How do you grip a protein surface that is partly greasy and partly polar? Our site mixes aromatic and aliphatic side chains with charged groups and looping backbone, and a binder must pay for any water it strips from those polar atoms. The target is the chi subunit of DNA polymerase III from Burkholderiales, and the binder is a helical miniprotein of 93 residues. Every structure and outcome here is computed, and none has been tested at the bench.

Here is the target sequence: MTQVEFRVGAGDPLGYACALLRSAQAKGARLLVRVDDAQLDALDERLWTFSALDFLPHCRVGDALQPRSPIVLGGAATVDAGDARDCLVNLAETPPQGWQTWPRVIEIVGADAAAKAAARQRFRAYRDAGCAPTTMEVES

And here is the starting binder: GEEEELGKLSEETVEFLEKIGTPEALEFIKVMKQIFEDYKNGRLPVMDEAVVKLFKKVIKLVIKARGPKSKEVIKVPKAFYQAQVAAEIIAEQ

The predicted pose of the binder on its target:
């Protein structure tokens, strides 16, 4: 029974993702992050340099470090990490394939009109599949 | 993401830190190489507070020199994370 949460209106979606991932990892969560292919390198770089005192340990799906990585990154075609994870974080425009197998999905939505329009399509898809997604406005 | 072999400090990372050339950057190369050598020989690497402090100095220095988005800069936290994993693997044996 998947819990889907939308975080809408992020002025900096990648920065919001870094803050969210830092908080979740501090609580012991293991996460897969799905992002559009064009943004994968940018998110990867942000996570290594997000905090001057501490970085966010992570790798990409299939990396040798994956079994010990609390955060695993994948592109839009990614379905799962191939290991057990607590949460799927989606920044990609399309609905995550296989999202129903996850205990939790967090949707991060940018503040621009195109991002909001794509997110409304995903919200509808979740609801039509019998999920009751929740929404939280985030500060831009 | 480039896949890097666990237990080795990449030549590109060494070259980058040598270009930076500060005592901290050069010491980081030395420390990381020793950790990976210990790992490869089944010895428990020394991953203590001094190593963490050195890493924090080096990451600040390279970010100041190149900016946080430089592909060269990200090699430093990647190498440090690989060293942490190497130490964890041996410690669990």
């Amino acid at each position: 029974m998947t819990q889907v949460e939308f975080r809408v209106g992020a002025g900096d979606p990648l920065g919001y993702a870094c803050a969210l991932l830092r908080s979740a990892q501090a609580k012991g969560a293991r996460l897969l992050v799905r992002v559009d292919d064009a943004q994968l390198d940018a998110l990867d770089e942000r996570l290594w340099t997000f905090s001057a005192l501490d970085f966010l340990p992570h790798c990409r799906v299939g990396d040798a470090l994956q079994p010990r990585s609390p955060i695993v990154l994948g592109g839009a075609a990614t379905v799962d990490a191939g290991d057990a994870r607590d949460c799927l974080v989606n920044l990609a425009e399309t609905p995550p394939q296989g999202w129903q197998t996850w205990p939790r999905v967090i949707e991060i939505v940018g503040a621009d009109a195109a991002a909001k329009a794509a997110a409304r399509q995903r919200f509808r898809a979740y609801r039509d599949a019998g999920c009751a997604p929740t929404t939280m406005e985030v500060e831009s | 993401g480039e896949e890097e072999e666990l237990g080795k400090l990449s030549e590109e990372t060494v070259e980058f830190l040598e270009k930076i050339g500060t005592p901290e950057a050069l010491e980081f190369i030395k420390v990381m190489k020793q950790i990976f050598e210990d790992y490869k020989n089944g010895r428990l690497p020394v991953m203590d507070e001094a190593v963490v402090k050195l890493f924090k100095k080096v990451i600040k220095l390279v970010i100041k020199a190149r900016g946080p988005k430089s592909k060269e800069v990200i090699k430093v936290p990647k190498a440090f994370y690989q060293a942490q994993v190497a130490a964890e693997i041996i410690a669990e044996q």

The binder leads with its fourth helix. Its I74, P77, K78 and Y81 gather around target W48, its F55 and F80 meet the target's own F55, and its E88 and E92 pair with target R68. We compare each variant with the best design so far, which I'll call the template.

Once L6→I/K71→M is made, the predicted interaction is undermined. Binder L6, in a loop, only grazes target L65, and K71, on helix 4, only grazes target E45. The variant has no reliable docked structure, and such faint contacts don't explain why.

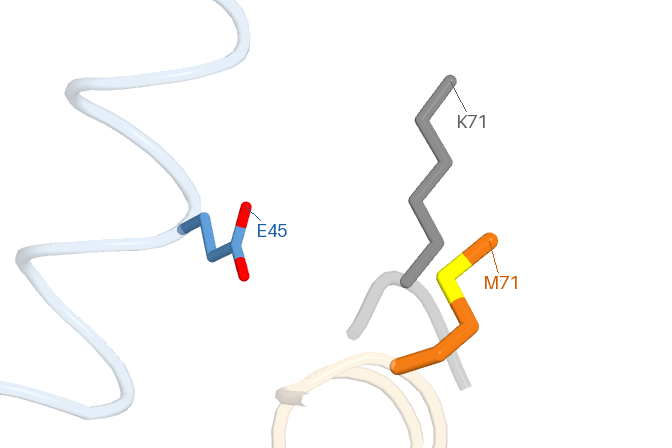
K71→M near target E45, with the old side chain gray, the new one orange and target residues blue. Here and below, any dashes link polar atoms that lie close in one sampled model; the text goes by what most predictions agree on, which may be fewer bonds.

Predicted binding after I74→M/E92→Y is on par with the template's. Methionine lies against target E45 and W48, as isoleucine does. Tyrosine gives up the salt bridge to target R68, and binder I89 leaves that arginine too, so these contacts seem dispensable here. We keep the template.

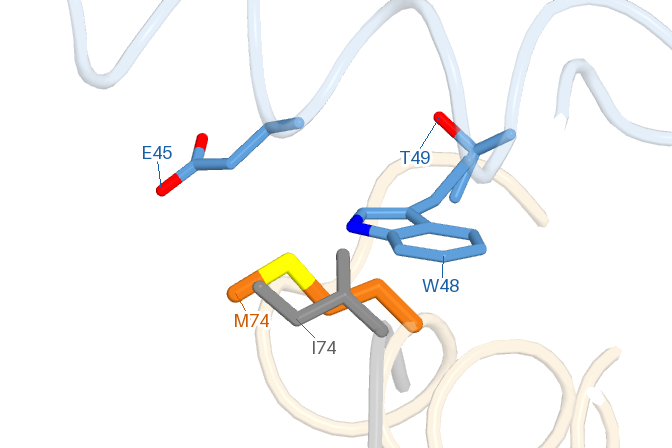
I74→M with target E45, W48 and T49.

For Y81→D, the prediction is a loss of affinity. The tyrosine rests against target W48, F55, P57 and L65, and hydrogen-bonds to S69 and the backbone of R68. Aspartate leaves no dependable binding mode, presumably because a short, charged side chain suits this greasy hollow poorly.

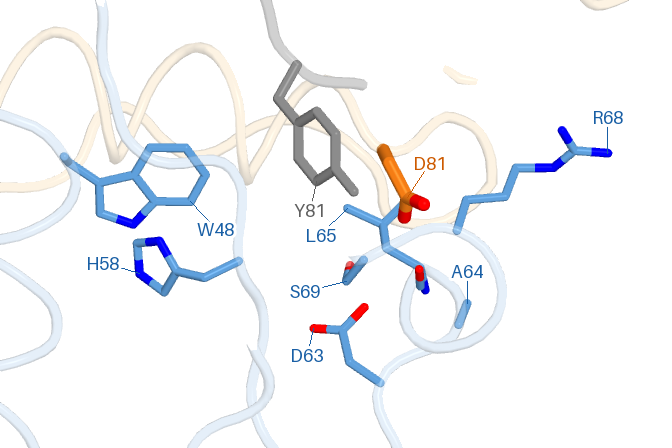
Y81→D, overlaid on the earlier pose, with target W48, H58, L65, R68 and S69.

When you put K78→R into the binder, predicted affinity holds. Either long, positive side chain lies along target W48. Binder E88 loses its salt bridge to target R68 at no apparent net cost, and the template stands.

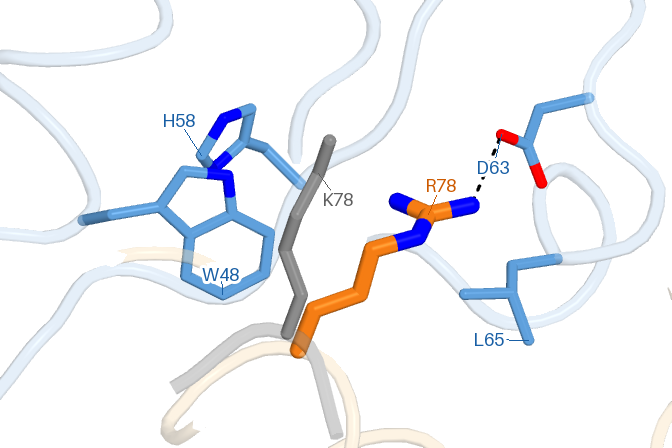
K78→R with target W48, H58, D63 and L65.

Once R66→Y/P77→F is made, the modelled interaction is greatly strengthened. Position 66, on helix 3, has no lasting target contact either way. At 77, proline touches target W48 and F55, while phenylalanine also reaches L53 and D54. That wider coverage is the likelier cause, though the mutations arrive together. Both go into our new template.

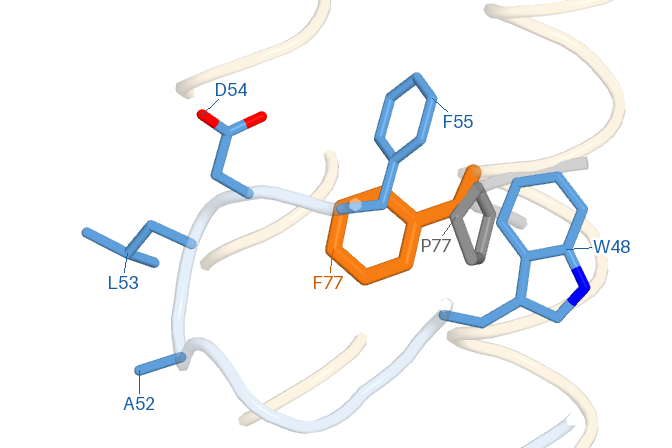
P77→F with target W48, A52, L53, D54 and F55.

Binding after E4→M is predicted to match the template's. This loop glutamate sits near the like charge of target D63, and methionine instead nestles against W48, D63 and L65. That sounds attractive, but it brings no clear gain and isn't kept.

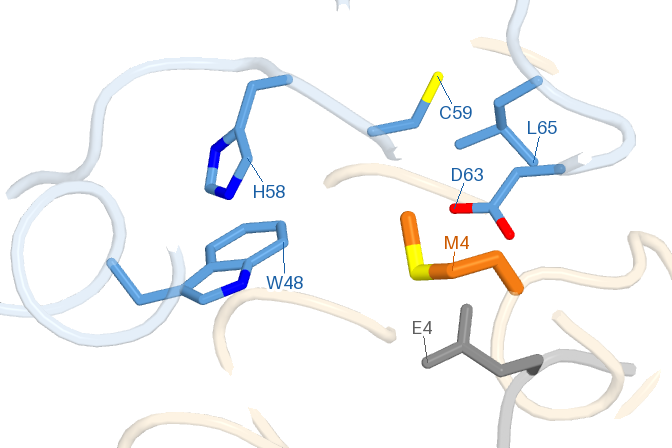
E4→M with target W48, D63 and L65.

For V85→W, we get a large predicted loss of affinity. Tryptophan touches target L65 and R68, just as valine does, but binder Y81 and Q82 both lose L65. The bulky ring probably crowds its neighbors off that leucine.

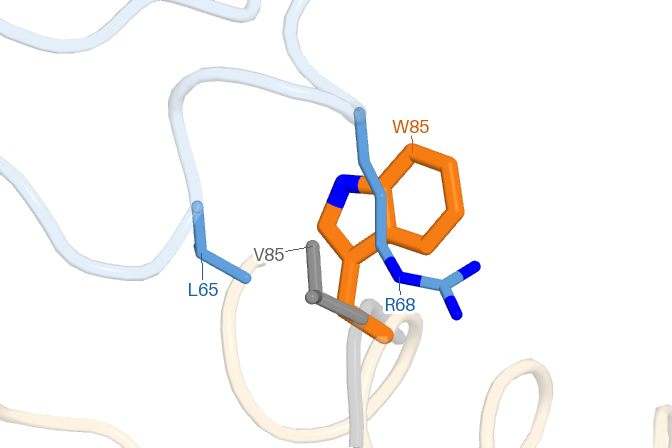
V85→W with target L65 and R68.

Put I74→L/Y81→L into the binder, and predicted affinity falls steeply, with no trustworthy pose. In this template, I74 covers target E45, W48 and T49, while Y81 spans W48, F55, P57, H58 and L65 and hydrogen-bonds to S69. Leucine lacks the tyrosine's ring and hydroxyl, but either mutation could be responsible.

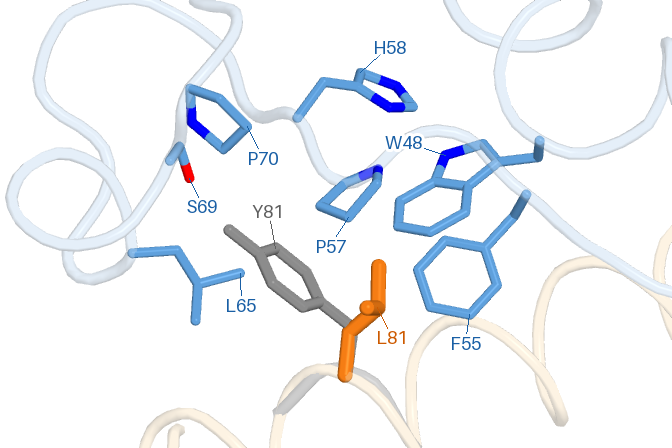
Y81→L, overlaid on the earlier pose, with target W48, F55, P57, H58, L65 and S69.

With I74→L/K78→H, the computed interaction is badly undermined, and again the binder finds no settled position. Both original residues lean on target W48. Leucine branches differently from isoleucine, and histidine is shorter than lysine, so either might spoil that fit. I74→L has now appeared in two large losses, but never alone.

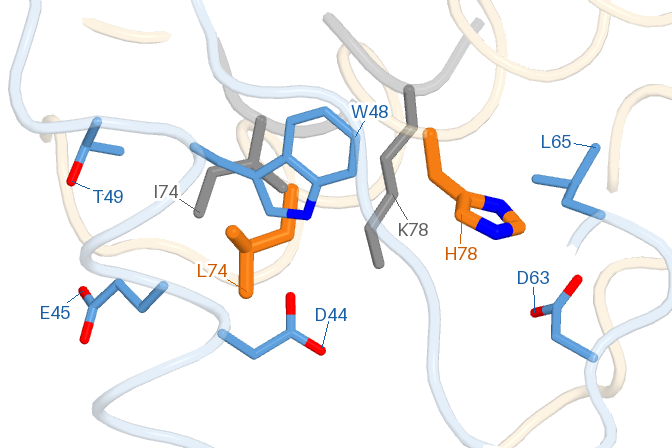
I74→L/K78→H with target E45, W48 and T49.

Predicted binding after I74→K/E88→D is far worse than the template's, and the docking is uncertain. Lysine brings a charge to the patch on target W48, where isoleucine and methionine both fit, and aspartate shortens the reach toward target R68. I suspect the lysine more, since we have already seen the E88 salt bridge go without harm.

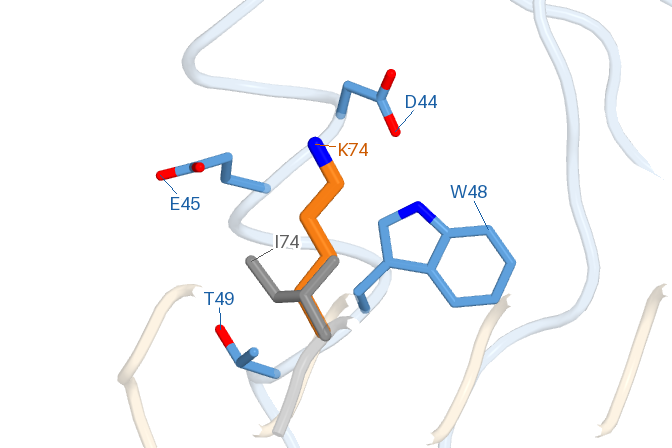
I74→K with target D44, E45, W48 and T49.

The prediction for F77→A/I89→E is reduced affinity. Alanine keeps target W48 and F55 but gives up L53 and D54. Glutamate lies against target R68, as isoleucine does, and binder K56 gains a salt bridge to target D54. The shrunken footprint at 77 plausibly contributes, though we cannot separate the two mutations.

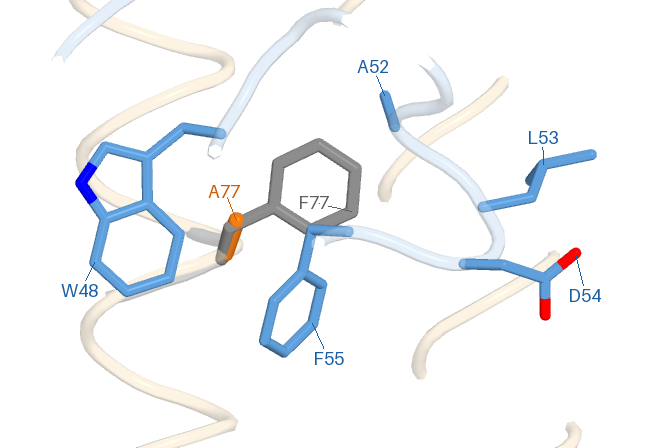
F77→A with target W48, A52, L53, D54 and F55.

When you introduce I59→L/Y81→V, expected affinity drops sharply, and no convincing complex forms in the model. Binder I59, on helix 3, only brushes target L53. The likelier cause is valine, which can neither span the hollow around target W48 and P57 nor hydrogen-bond to S69.

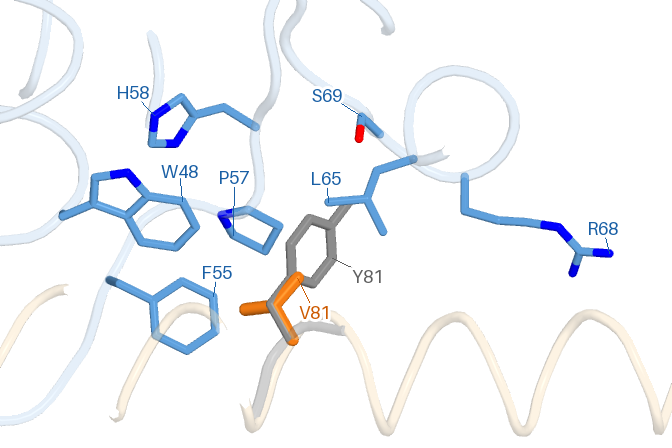
Y81→V, overlaid on the earlier pose, with target W48, F55, P57, H58, L65 and S69.

Once F77→K is made, the predicted interaction is strengthened. Like phenylalanine, lysine lies against target W48 and F55, but it also hydrogen-bonds to the backbone of W48, S51, A52 and D54. Its ammonium group apparently satisfies a cluster of carbonyl oxygens that a phenyl ring can only cover. Binder I59 and I63 also settle onto target L53 and A52. This becomes the template.

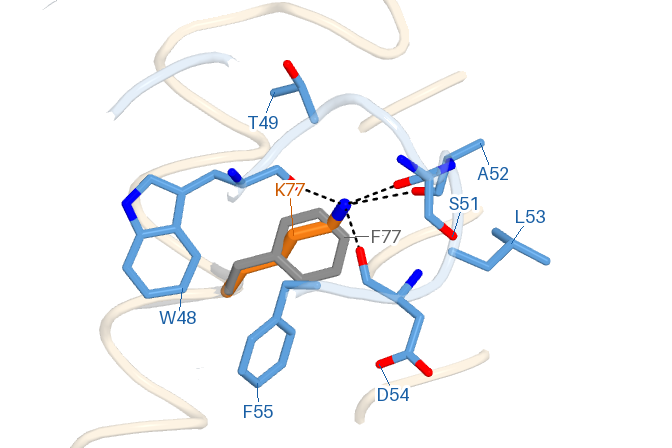
F77→K with target W48, S51, A52, D54 and F55.

Binding after I63→Y/K77→G is predicted to be much worse, with no well-defined pose. Glycine has no side chain to offer the target backbone and tends to loosen helices. Tyrosine adds bulk where I63 meets target A52. Either could do the damage.

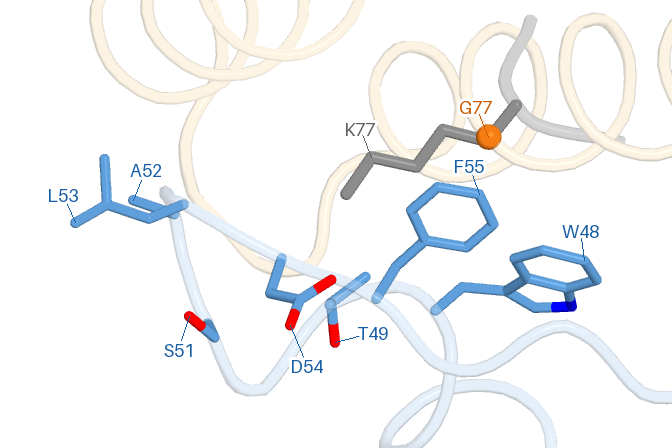
K77→G with target W48, S51, A52, D54 and F55.

For K77→Y, the computed outcome is a large loss of affinity. Tyrosine covers target W48, L53, D54 and F55, but hydrogen-bonds only to the D54 backbone. On helix 3, binder F55, I59 and I63 all lose their contacts. Since phenylalanine is accommodated here, the extra hydroxyl may push that helix away while replacing little of the lysine's bonding.

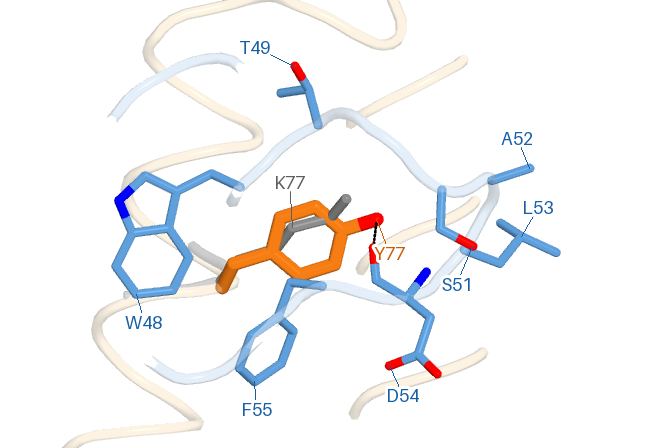
K77→Y with target W48, A52, L53, D54 and F55.

Put in K60→F/K77→N, and predicted affinity falls. Asparagine still touches target W48 and F55, but bonds only to the W48 backbone, probably being too short to reach the rest. Phenylalanine loses the contact K60 makes with target L53, and binder I59 comes off it as well, so both mutations may contribute.

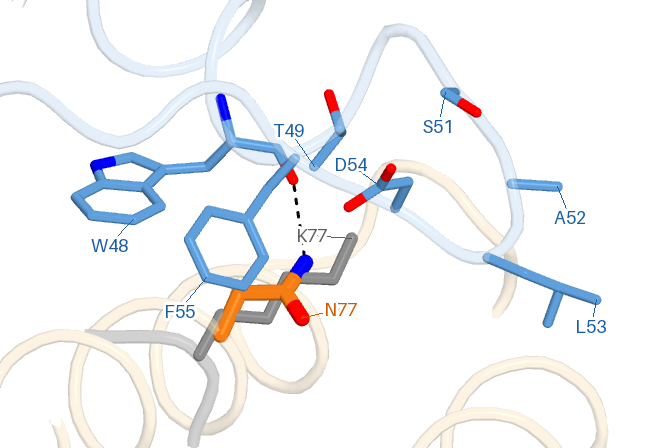
K77→N with target W48, S51, A52, D54 and F55.

Once I29→L/I59→L is made, the modelled interaction is preserved. Position 29, on helix 2, has no regular target contact, and leucine at 59 still meets target L53. At target R68, binder E88 regains its salt bridge while I89 slips away. The template stays, and this tolerance of I59→L points to Y81→V as the cause of that earlier loss.

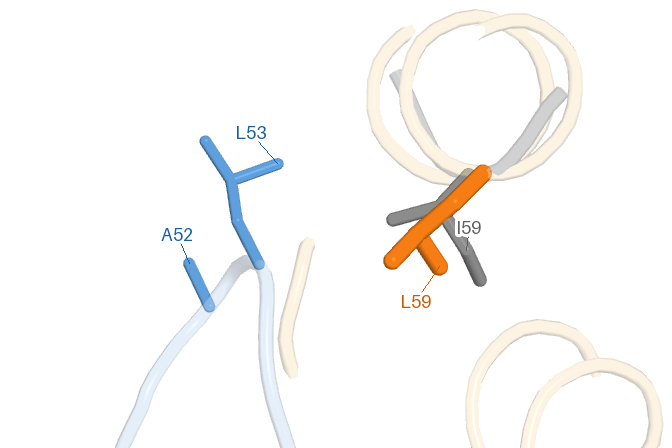
I59→L with target A52 and L53.

The best design, then, carries R66→Y/P77→K. It has a confidently modelled interface and is predicted to bind far better than the starting binder.

Here is its sequence: GEEEELGKLSEETVEFLEKIGTPEALEFIKVMKQIFEDYKNGRLPVMDEAVVKLFKKVIKLVIKAYGPKSKEVIKVKKAFYQAQVAAEIIAEQ

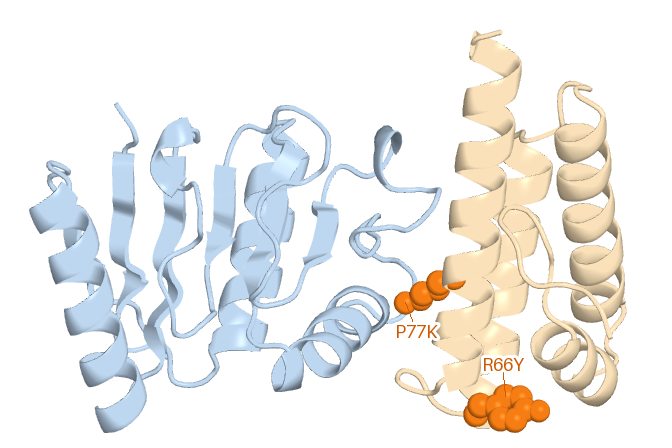
The whole final complex, with the target pale blue, the binder pale orange and side chains that differ from the start as orange spheres.

So what does this target want? The predictions favor two anchors on helix 4, beside target W48 and F55. At binder position 77, they favor lysine, whose long stem lies on those rings while its tip bonds to the target backbone. Phenylalanine is a workable alternative, tyrosine fares poorly, and short replacements appear only in losing variants. At 81, they favor tyrosine, with its broad ring and its hydrogen bond to target S69, and every variant with a smaller residue there loses ground.

Around these anchors, the models support isoleucine or methionine at 74, with caution about leucine and lysine. They accept a long, positive side chain at 78, and prefer compact valine to tryptophan at 85. They also favor keeping helix 3 against target A52, L53 and F55, with isoleucine or leucine at 59. Either salt bridge to target R68 appears negotiable, and extra contacts from position 4 bring no predicted gain. Above all, avoid stripping the two anchors or crowding the residues beside them.